# Supplementary Note: Side-Chain Chemistry at a Mixed Aromatic and Polar Site on a GIY-YIG Domain

The site considered here sets a chemical problem with two halves. One part of the surface is rich in exposed aromatic rings, which reward greasy or flat partners and penalize polar groups that lose water without gaining a bond. Next to it lie a strand edge, an acidic loop and a histidine, which call for hydrogen bonds and tolerate little misplaced charge. A binder has to satisfy both halves at once.

The target is a GIY-YIG domain-containing protein from Pseudomonadota, a member of a fold family best known for its nucleases. The binder is a nanobody. No measured affinities support any statement about binding here; structures and outcomes alike are computed.

Target sequence: MANEDRIIAVYMMANRKQGALYTGVTSHLVQRVWQHREGIFGGFTQKYGCKTLVWYELHDEISTAIAREKSLKSYRRKNKINLITERNPDWKDLWFEITG

Starting nanobody sequence: QVQLVESGGGLVRTGGSLRLSCAASGSISKYRLPKWYRQAPGLQREWIATIFPDGSVKYASSVEGRFTGSRENEETVYLYLNNLEPEDTAVYYCEVLDLLTGVTYWGQGTQVTVSS

Computed backbone of the complex, before any changes:
Amino acid sequence: MANEDRIIAVYMMANRKQGALYTGVTSHLVQRVWQHREGIFGGFTQKYGCKTLVWYELHDEISTAIAREKSLKSYRRKNKINLITERNPDWKDLWFEITG
Amino acid sequence: QVQLVESGGGLVRTGGSLRLSCAASGSISKYRLPKWYRQAPGLQREWIATIFPDGSVKYASSVEGRFTGSRENEETVYLYLNNLEPEDTAVYYCEVLDLLTGVTYWGQGTQVTVSS
């Protein structure tokens, strides 16, 4: 039996605690984070080595996720760091949280 | 594209042990992420373990220390069940997430029954 692994989320990748941050949106969170980790997604995360999932927010609809992503991309860096630290103070890799 | 067959279930007494196997029709490579689940009657399916490409395993807290997951080869993973209790009675499922396609595959499950 086969099913689509559809997980709609806004997320942030980092290269180290309080390092370079990438904000994205996806309807396939596990696959997308895997692409970042393997360095095959390209762009900012490949260039700066942002391979650690440090924050995510699940959504029921892609349209609400896209709106949230646009809002987060306008945040100052300090406010993005506050979001991450509030839920993930040690900036642990959340990869096996979304795979477990 | 991927067919999964679990085996090794059965009836066992409290404190006993079983080895479950999950055989895949194709390679379980670094692009595929095998997981174990179980479902007891009347309950939701419970995640048990995820076996990562580097051989490390993450366990649910309910089974950590008693269950051991491992990769035998590119086609087979195991779940060793030790110190079984009646609460471990369930159908045990193997799931494989294909990271390239985003598709999950499930086996039909194998029944584990633990008697007092």

Both chains are numbered sequentially, so nanobody positions do not follow an antibody numbering scheme. On the target, W34, W95 and F96 supply the aromatic surface, M1 to E4 form the strand, and D5 and H28 sit in loops. Each variant below is compared with the incumbent, the best design so far, and replaces it only if it is predicted to bind better. The starting nanobody is the first incumbent. Its modelled placement on the target is too uncertain for individual contacts to be read.

## The CDR3 Leucines and the CDR1 Tyrosine

The first variant joins two CDR3 mutations, L99F + L100S. The pair is predicted to hurt binding, and the incumbent stays. One leucine becomes a larger aromatic residue and its neighbor a small polar one. Neither the incumbent nor the variant has a reliable placement, so no contact accounts for the drop, and the pair does not show which mutation matters.

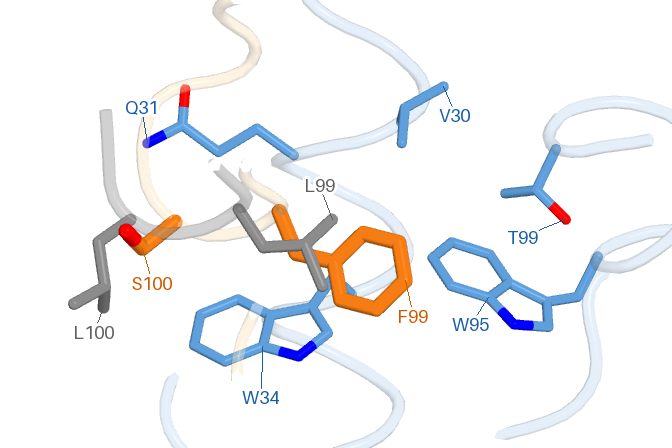
Close-up of L99F + L100S, with the old side chains in gray, the new ones in orange and target residues V30, Q31, W34, W95 and T99 in blue. Dashes in these pictures mark polar contacts in a single prediction; only those that persist from model to model count as bonds in the text.

The next mutation is Y31I, in CDR1 of the nanobody. For this variant, predicted affinity for the target falls relative to the incumbent, which is retained. Isoleucine is still hydrophobic but lacks tyrosine's aromatic ring and hydroxyl, and losing one or both may be the cost. That is an inference from side-chain chemistry alone, because the models show no dependable contact before or after.

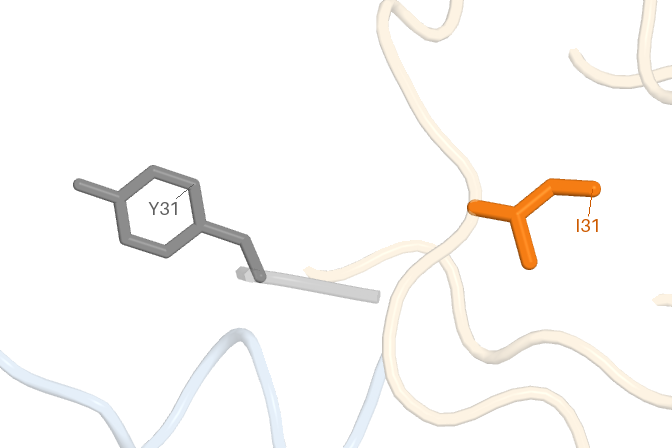
Close-up of Y31I, with the old binder laid onto the new pose and no target residue close enough to be drawn.

The following variant combines Y31H in CDR1 with L97K in CDR3. It binds the target worse, probably, and is not carried forward. Histidine is smaller and more polar than tyrosine, while lysine puts a positive charge where a greasy side chain had been. Either change could be responsible, and with the complex poorly defined on both sides of the comparison, the contacts cannot separate them.

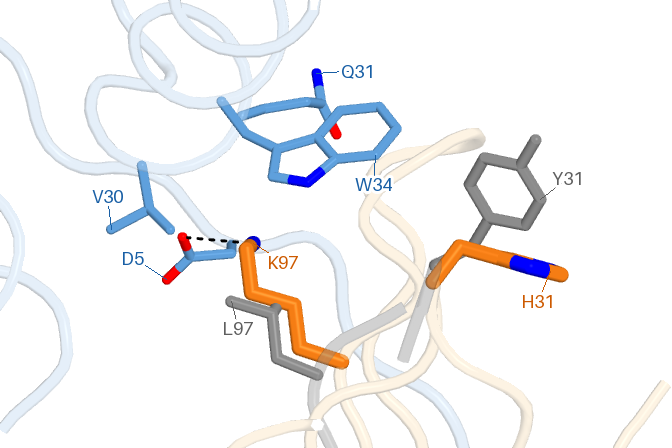
Close-up of Y31H + L97K, with target residues D5, V30, Q31 and W34 drawn.

## The CDR2 Threonine, the CDR1 Lysines and Position 99

T50K replaces a small, neutral CDR2 residue with a long, charged one. The change is predicted to hurt binding, so the incumbent keeps T50. The added length and charge may be hard to accommodate here, though the models define no contact at this position in either design and cannot confirm it.

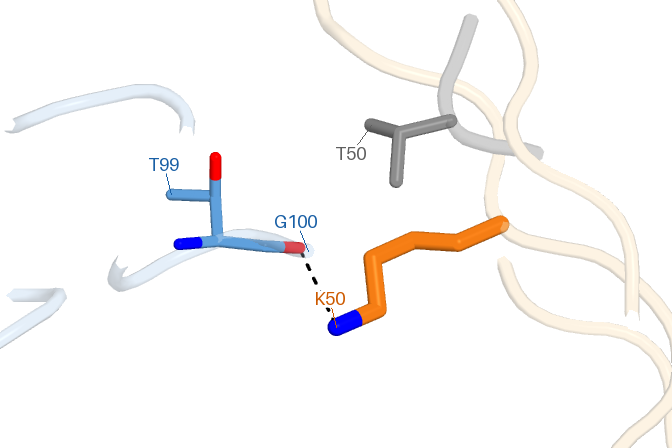
Close-up of T50K, with target residues T99 and G100 drawn.

L99F now appears by itself in CDR3. For this variant, predicted affinity again falls below the incumbent's, and L99 remains. Phenylalanine at this position is therefore unfavorable in the predictions even without L100S beside it. Its extra bulk is a possible reason, but the placement is still too uncertain to show what the ring meets.

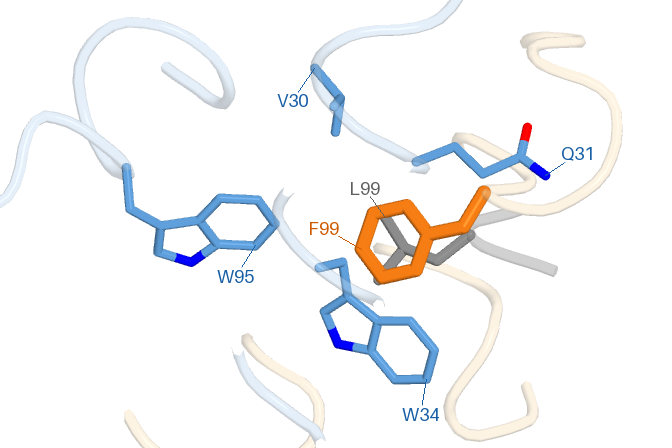
Close-up of L99F alone, with target residues V30, Q31, W34 and W95 drawn.

The K30R + K35S variant alters two CDR1 lysines. It binds the target worse, probably, and the incumbent is unchanged. K30R preserves the positive charge, whereas K35S removes both the charge and most of the side chain's length. That makes K35S the larger chemical change, but not the proven cause: the mutations are tested only together, and no contact is resolved for either.

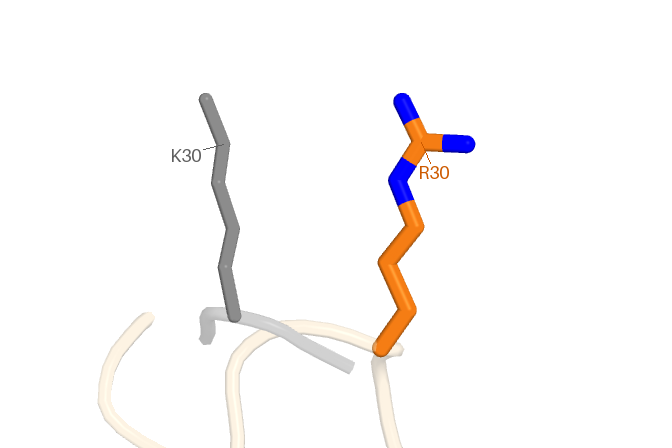
Close-up of K30R + K35S, centered on K30R, with the old binder laid onto the new pose and no target residue close enough to be drawn.

L99I is a gentler mutation at the same CDR3 position, exchanging leucine for an isomer that branches closer to the backbone. It too is predicted to hurt binding, and L99 stays. Since isoleucine and phenylalanine are both hydrophobic, greasiness alone does not seem to be enough at this position; side-chain shape may matter as well. No contact can yet be read to test that idea.

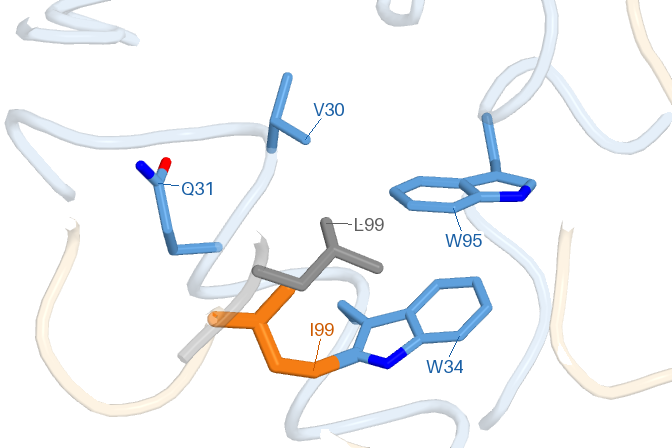
Close-up of L99I, with target residues V30, Q31, W34 and W95 drawn.

## The CDR2 Edge and the CDR3 Turn

The next variant pairs K58R in CDR2 with T101S in CDR3. Its predicted affinity for the target rises relative to the incumbent, and it becomes the new incumbent. Contacts can now be read: R58 rests against the target's F96, while S101 makes only a glancing contact with Q31. Arginine keeps lysine's positive charge but ends in a broader, flatter group, which may suit an aromatic neighbor. The two mutations arrive together, so the gain cannot be assigned to R58 alone.

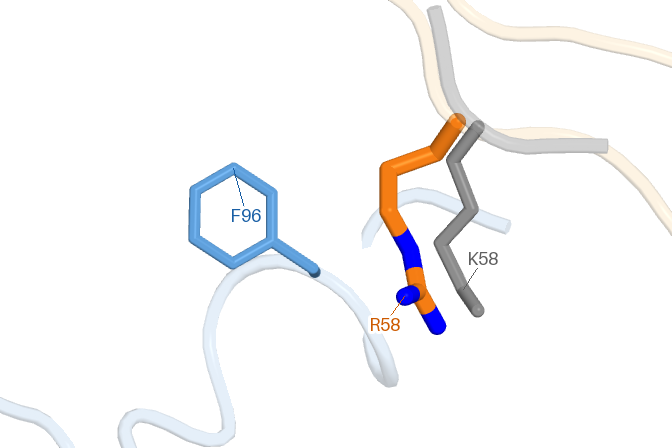
Close-up of K58R from the K58R + T101S variant, with target residue F96 drawn.

R58N + G102Y then changes CDR2 and CDR3 at once. This variant binds the target worse, probably, and both incumbent residues are kept. Before the change, R58 lies against F96, and G102 shares a backbone-to-backbone hydrogen bond with D5. Neither contact can be read dependably afterward. Asparagine is shorter and uncharged, so a weaker reach toward F96 is plausible, but the bulky tyrosine at 102 could be just as much to blame.

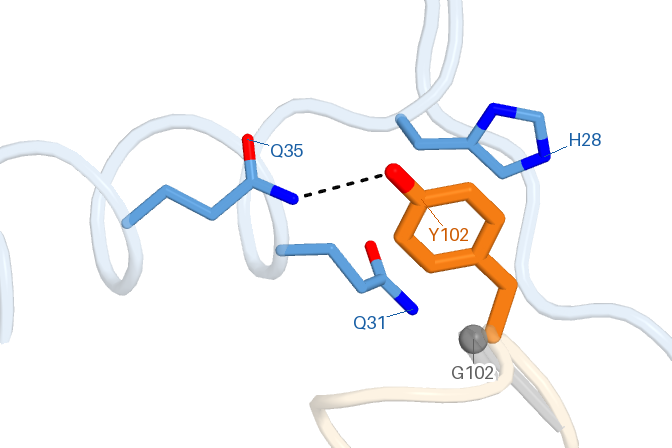
Close-up of G102Y from the R58N + G102Y variant, with target residues H28, Q31 and Q35 drawn.

F52I + G102H again touches CDR2 and CDR3. The pair is predicted to be neutral for binding, and the incumbent stays. F52 lies against W95, F96 and T99; I52 keeps W95 and T99 but loses F96. H102 retains the backbone bond to D5, adds a hydrogen bond to H28 and touches both H28 and Q31. Nearby, L97 and L99 gain contact with Q31, while the backbones of L99 and L100 lose their hydrogen bonds to it. Gains and losses may roughly cancel, which would hide the separate effect of each mutation.

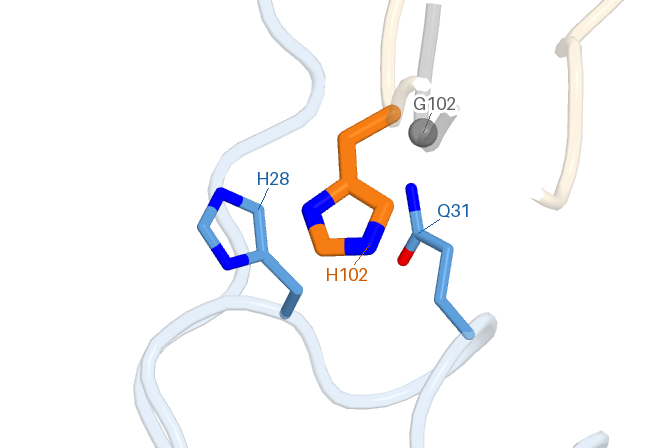
Close-up of G102H from the F52I + G102H variant, with target residues H28 and Q31 drawn.

## The Leucine Contacts and the CDR3 Base

L99Y + T104M changes two CDR3 residues that both engage the target. For this variant, predicted affinity falls far below the incumbent's, and neither mutation is kept. In the incumbent, L99 lies against W34 while its backbone hydrogen-bonds to Q31. T104 pairs with N3 backbone to backbone, and its side chain also bonds to the N3 backbone. None of these contacts is dependable in the variant. Methionine cannot replace threonine's side-chain hydrogen bond, a likely cost, but the share owed to L99Y remains unknown.

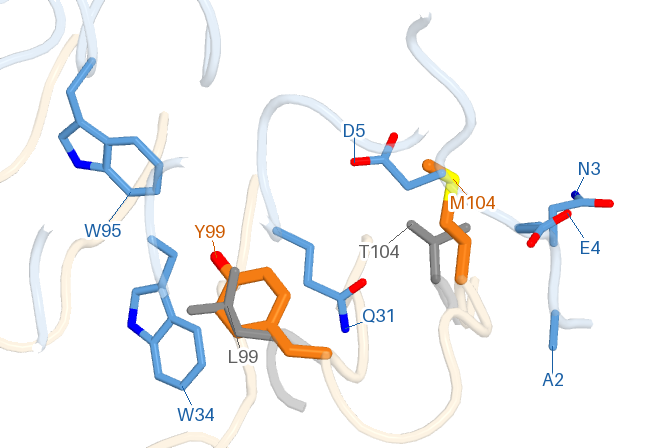
Close-up of L99Y + T104M, with the variant laid onto the earlier design's pose and target residues A2, N3, E4, D5, Q31, W34 and W95 drawn.

L99V isolates position 99 once more, with a smaller hydrophobic residue. The variant binds the target much worse, probably, and leucine is retained. The incumbent's contact with W34 and its backbone bond to Q31 can no longer be read with confidence. Phenylalanine is larger, isoleucine is branched differently and valine is smaller, yet all three fall short when tested alone. The shared inference is that leucine's particular size and shape fit this spot.

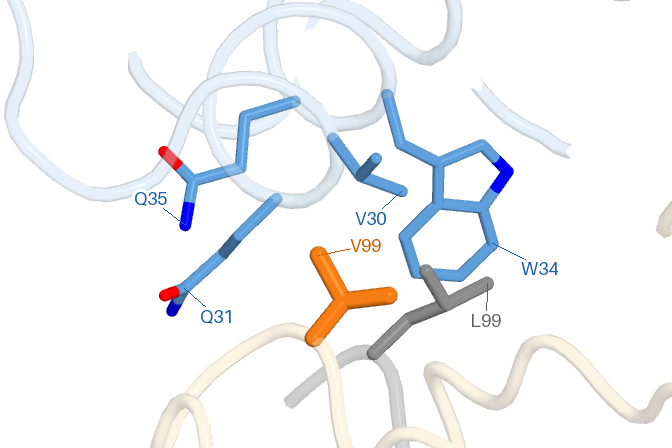
Close-up of L99V, with target residues V30, Q31, W34 and Q35 drawn.

L33Q moves to CDR1 and exchanges a greasy side chain for a polar amide. The change is predicted to hurt binding badly, so L33 stays. In the incumbent, L33 rests against the target's T99; with glutamine, the complex loses its dependable placement. Burying a polar group without a clear hydrogen-bonding partner is costly, which may explain the large drop.

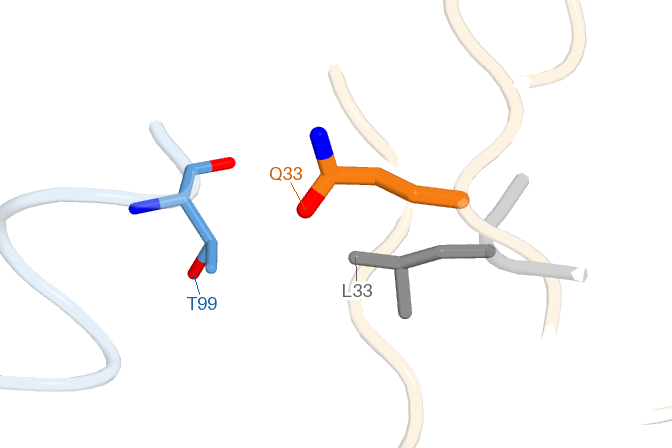
Close-up of L33Q, with target residue T99 drawn.

## Position 102 Beside H28

G102S adds a small hydroxyl-bearing side chain to CDR3. For this variant, predicted affinity for the target rises far above the incumbent's, and S102 is carried forward. The backbone bond to D5 is preserved. Where glycine had no side chain to offer, serine gains a hydrogen bond to H28 and contact with both H28 and Q31. A small polar group probably suits this polar corner, and because the mutation is made alone, the predicted gain belongs to it.

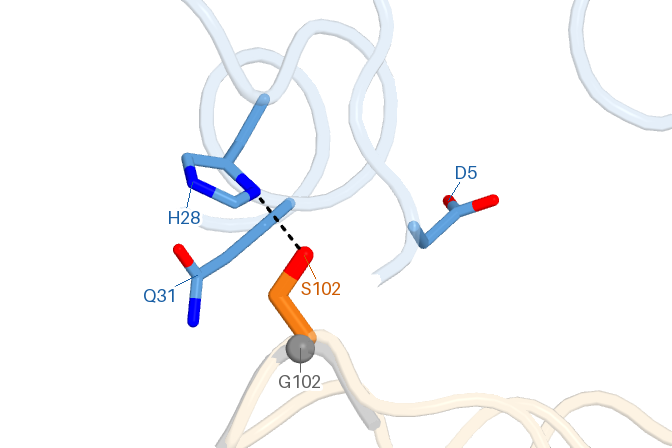
Close-up of G102S, with target residues D5, H28 and Q31 drawn.

L99H + S102T alters both of these CDR3 positions. The variant binds the target much worse, probably, and the incumbent remains. Before the change, L99 covers part of W34 and S102 engages D5, H28 and Q31; afterward, none of this can be placed reliably. Histidine is more polar than leucine, a poor exchange for a hydrophobic contact. Threonine keeps serine's hydroxyl but adds a methyl group, and whether position 102 tolerates that is not settled by this pair.

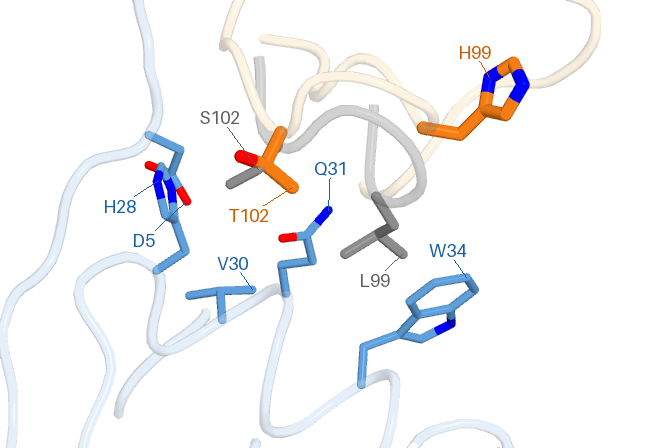
Close-up of L99H + S102T, with the variant laid onto the earlier design's pose and target residues D5, H28, V30, Q31 and W34 drawn.

## CDR1 Support and the Strand Edge

R32T + P34S changes the two CDR1 residues on either side of L33. The pair is predicted to help binding, and it becomes the new incumbent. Neither position has a lasting contact with the target before or after, so any benefit must be indirect. Elsewhere, L33 gains contact with W95, T104 gains a hydrogen bond to D5 and W106 gains contact with A2. In exchange, T104 loses its side-chain bond to the N3 backbone and its packing against D5. These shifts do not fully explain the improvement, nor do they divide it between the two mutations.

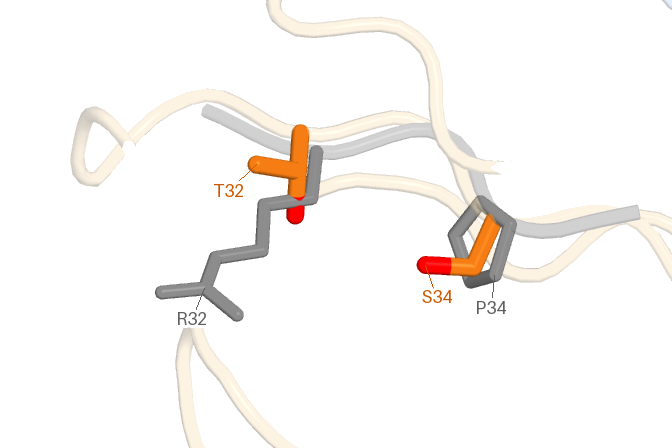
Close-up of R32T + P34S, with no target residue close enough to be drawn.

Y31L + L99H changes CDR1 and CDR3 together. For this variant, predicted affinity falls far below the incumbent's, and both original residues are kept. In the incumbent, Y31 and L99 each lie against W34, and the L99 backbone bonds to Q31. With both side chains replaced, these contacts are no longer defined. Disturbing two partners of the same tryptophan is a plausible cause, but the pair does not reveal which loss weighs more.

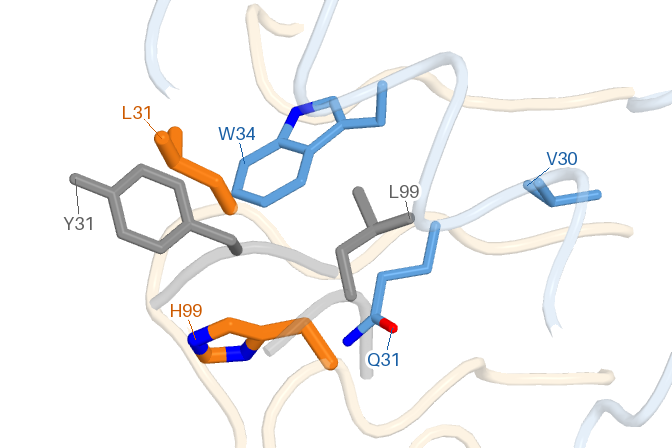
Close-up of Y31L + L99H, with the variant laid onto the earlier design's pose and target residues V30, Q31 and W34 drawn.

R58F + T104N tests CDR2 and the base of CDR3. The variant binds the target worse, probably, and is not adopted. The direct contacts largely survive: F58 still meets F96, and N104 keeps its backbone bond to N3 and its hydrogen bond to D5 while also touching N3. The changes lie elsewhere. V103 gains contact with A2, but L33 loses W95, and W106 loses M1 and A2. The binder's E95 also comes close to the target's D5, and repulsion between these like charges may contribute. Neither mutation can be singled out.

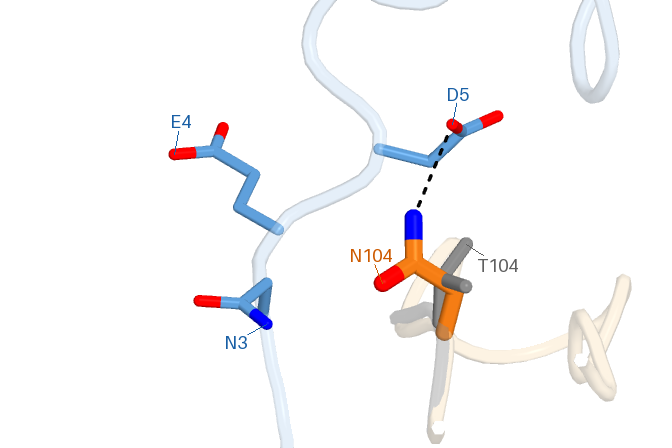
Close-up of T104N from the R58F + T104N variant, with target residues N3, E4 and D5 drawn.

## The Assembled Interface

The best design overall is the incumbent left standing after these comparisons. It carries R32T, P34S, K58R, T101S and G102S, and its predicted affinity is far better than that of the starting nanobody.

Final nanobody sequence: QVQLVESGGGLVRTGGSLRLSCAASGSISKYTLSKWYRQAPGLQREWIATIFPDGSVRYASSVEGRFTGSRENEETVYLYLNNLEPEDTAVYYCEVLDLLSSVTYWGQGTQVTVSS

Its modelled interface is well defined. Y31, L99 and L100 gather around W34, while L33 and F52 cover W95 and T99, with F52 also reaching F96 beside R58. The T50 side chain hydrogen-bonds to the backbone of T99. Along the strand, T104 and W106 form backbone-to-backbone bonds with N3 and M1, respectively.

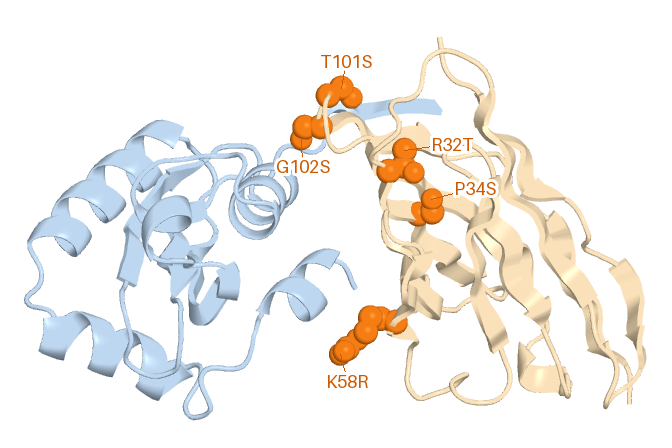
The whole final complex, with the target in pale blue, the binder in pale orange and the side chains that differ from the start shown as orange spheres.

## What This Target Wants from a Binder

The predictions favor a greasy CDR3 center with a precise fit. Position 99 is the clearest case: leucine outperforms phenylalanine, isoleucine and valine in single mutations, while tyrosine and histidine appear only in losing pairs. L100 also meets W34, but its one replacement came with L99F, so its own importance is untested.

In CDR1, the predictions favor tyrosine at 31 and leucine at 33. Y31I and L33Q each lose predicted affinity alone; histidine and leucine at 31 do so only in combination. Positions 32 and 34 deserve attention even without touching the target, since threonine and serine there are jointly favored.

In CDR2, a small neutral threonine at 50 is preferred to lysine. Arginine at 58 is a reasonable partner for F96, although every test of that position included a second mutation. F52 makes broad aromatic contact, but the neutral result for F52I + G102H leaves its necessity open.

Beside H28 and D5, the predictions favor serine at 102: small, polar and able to hydrogen-bond. Histidine can form similar contacts, while the poor results for tyrosine and threonine are clouded by their companion mutations. At 104, threonine suits the strand edge and D5, though its replacements were also tested only in pairs.

The main things to avoid are polar substitutions at L33, resizing or reshaping L99, and a long charged side chain at position 50. Bringing more negative charge toward D5 also looks unwise, though that caution rests on a single variant.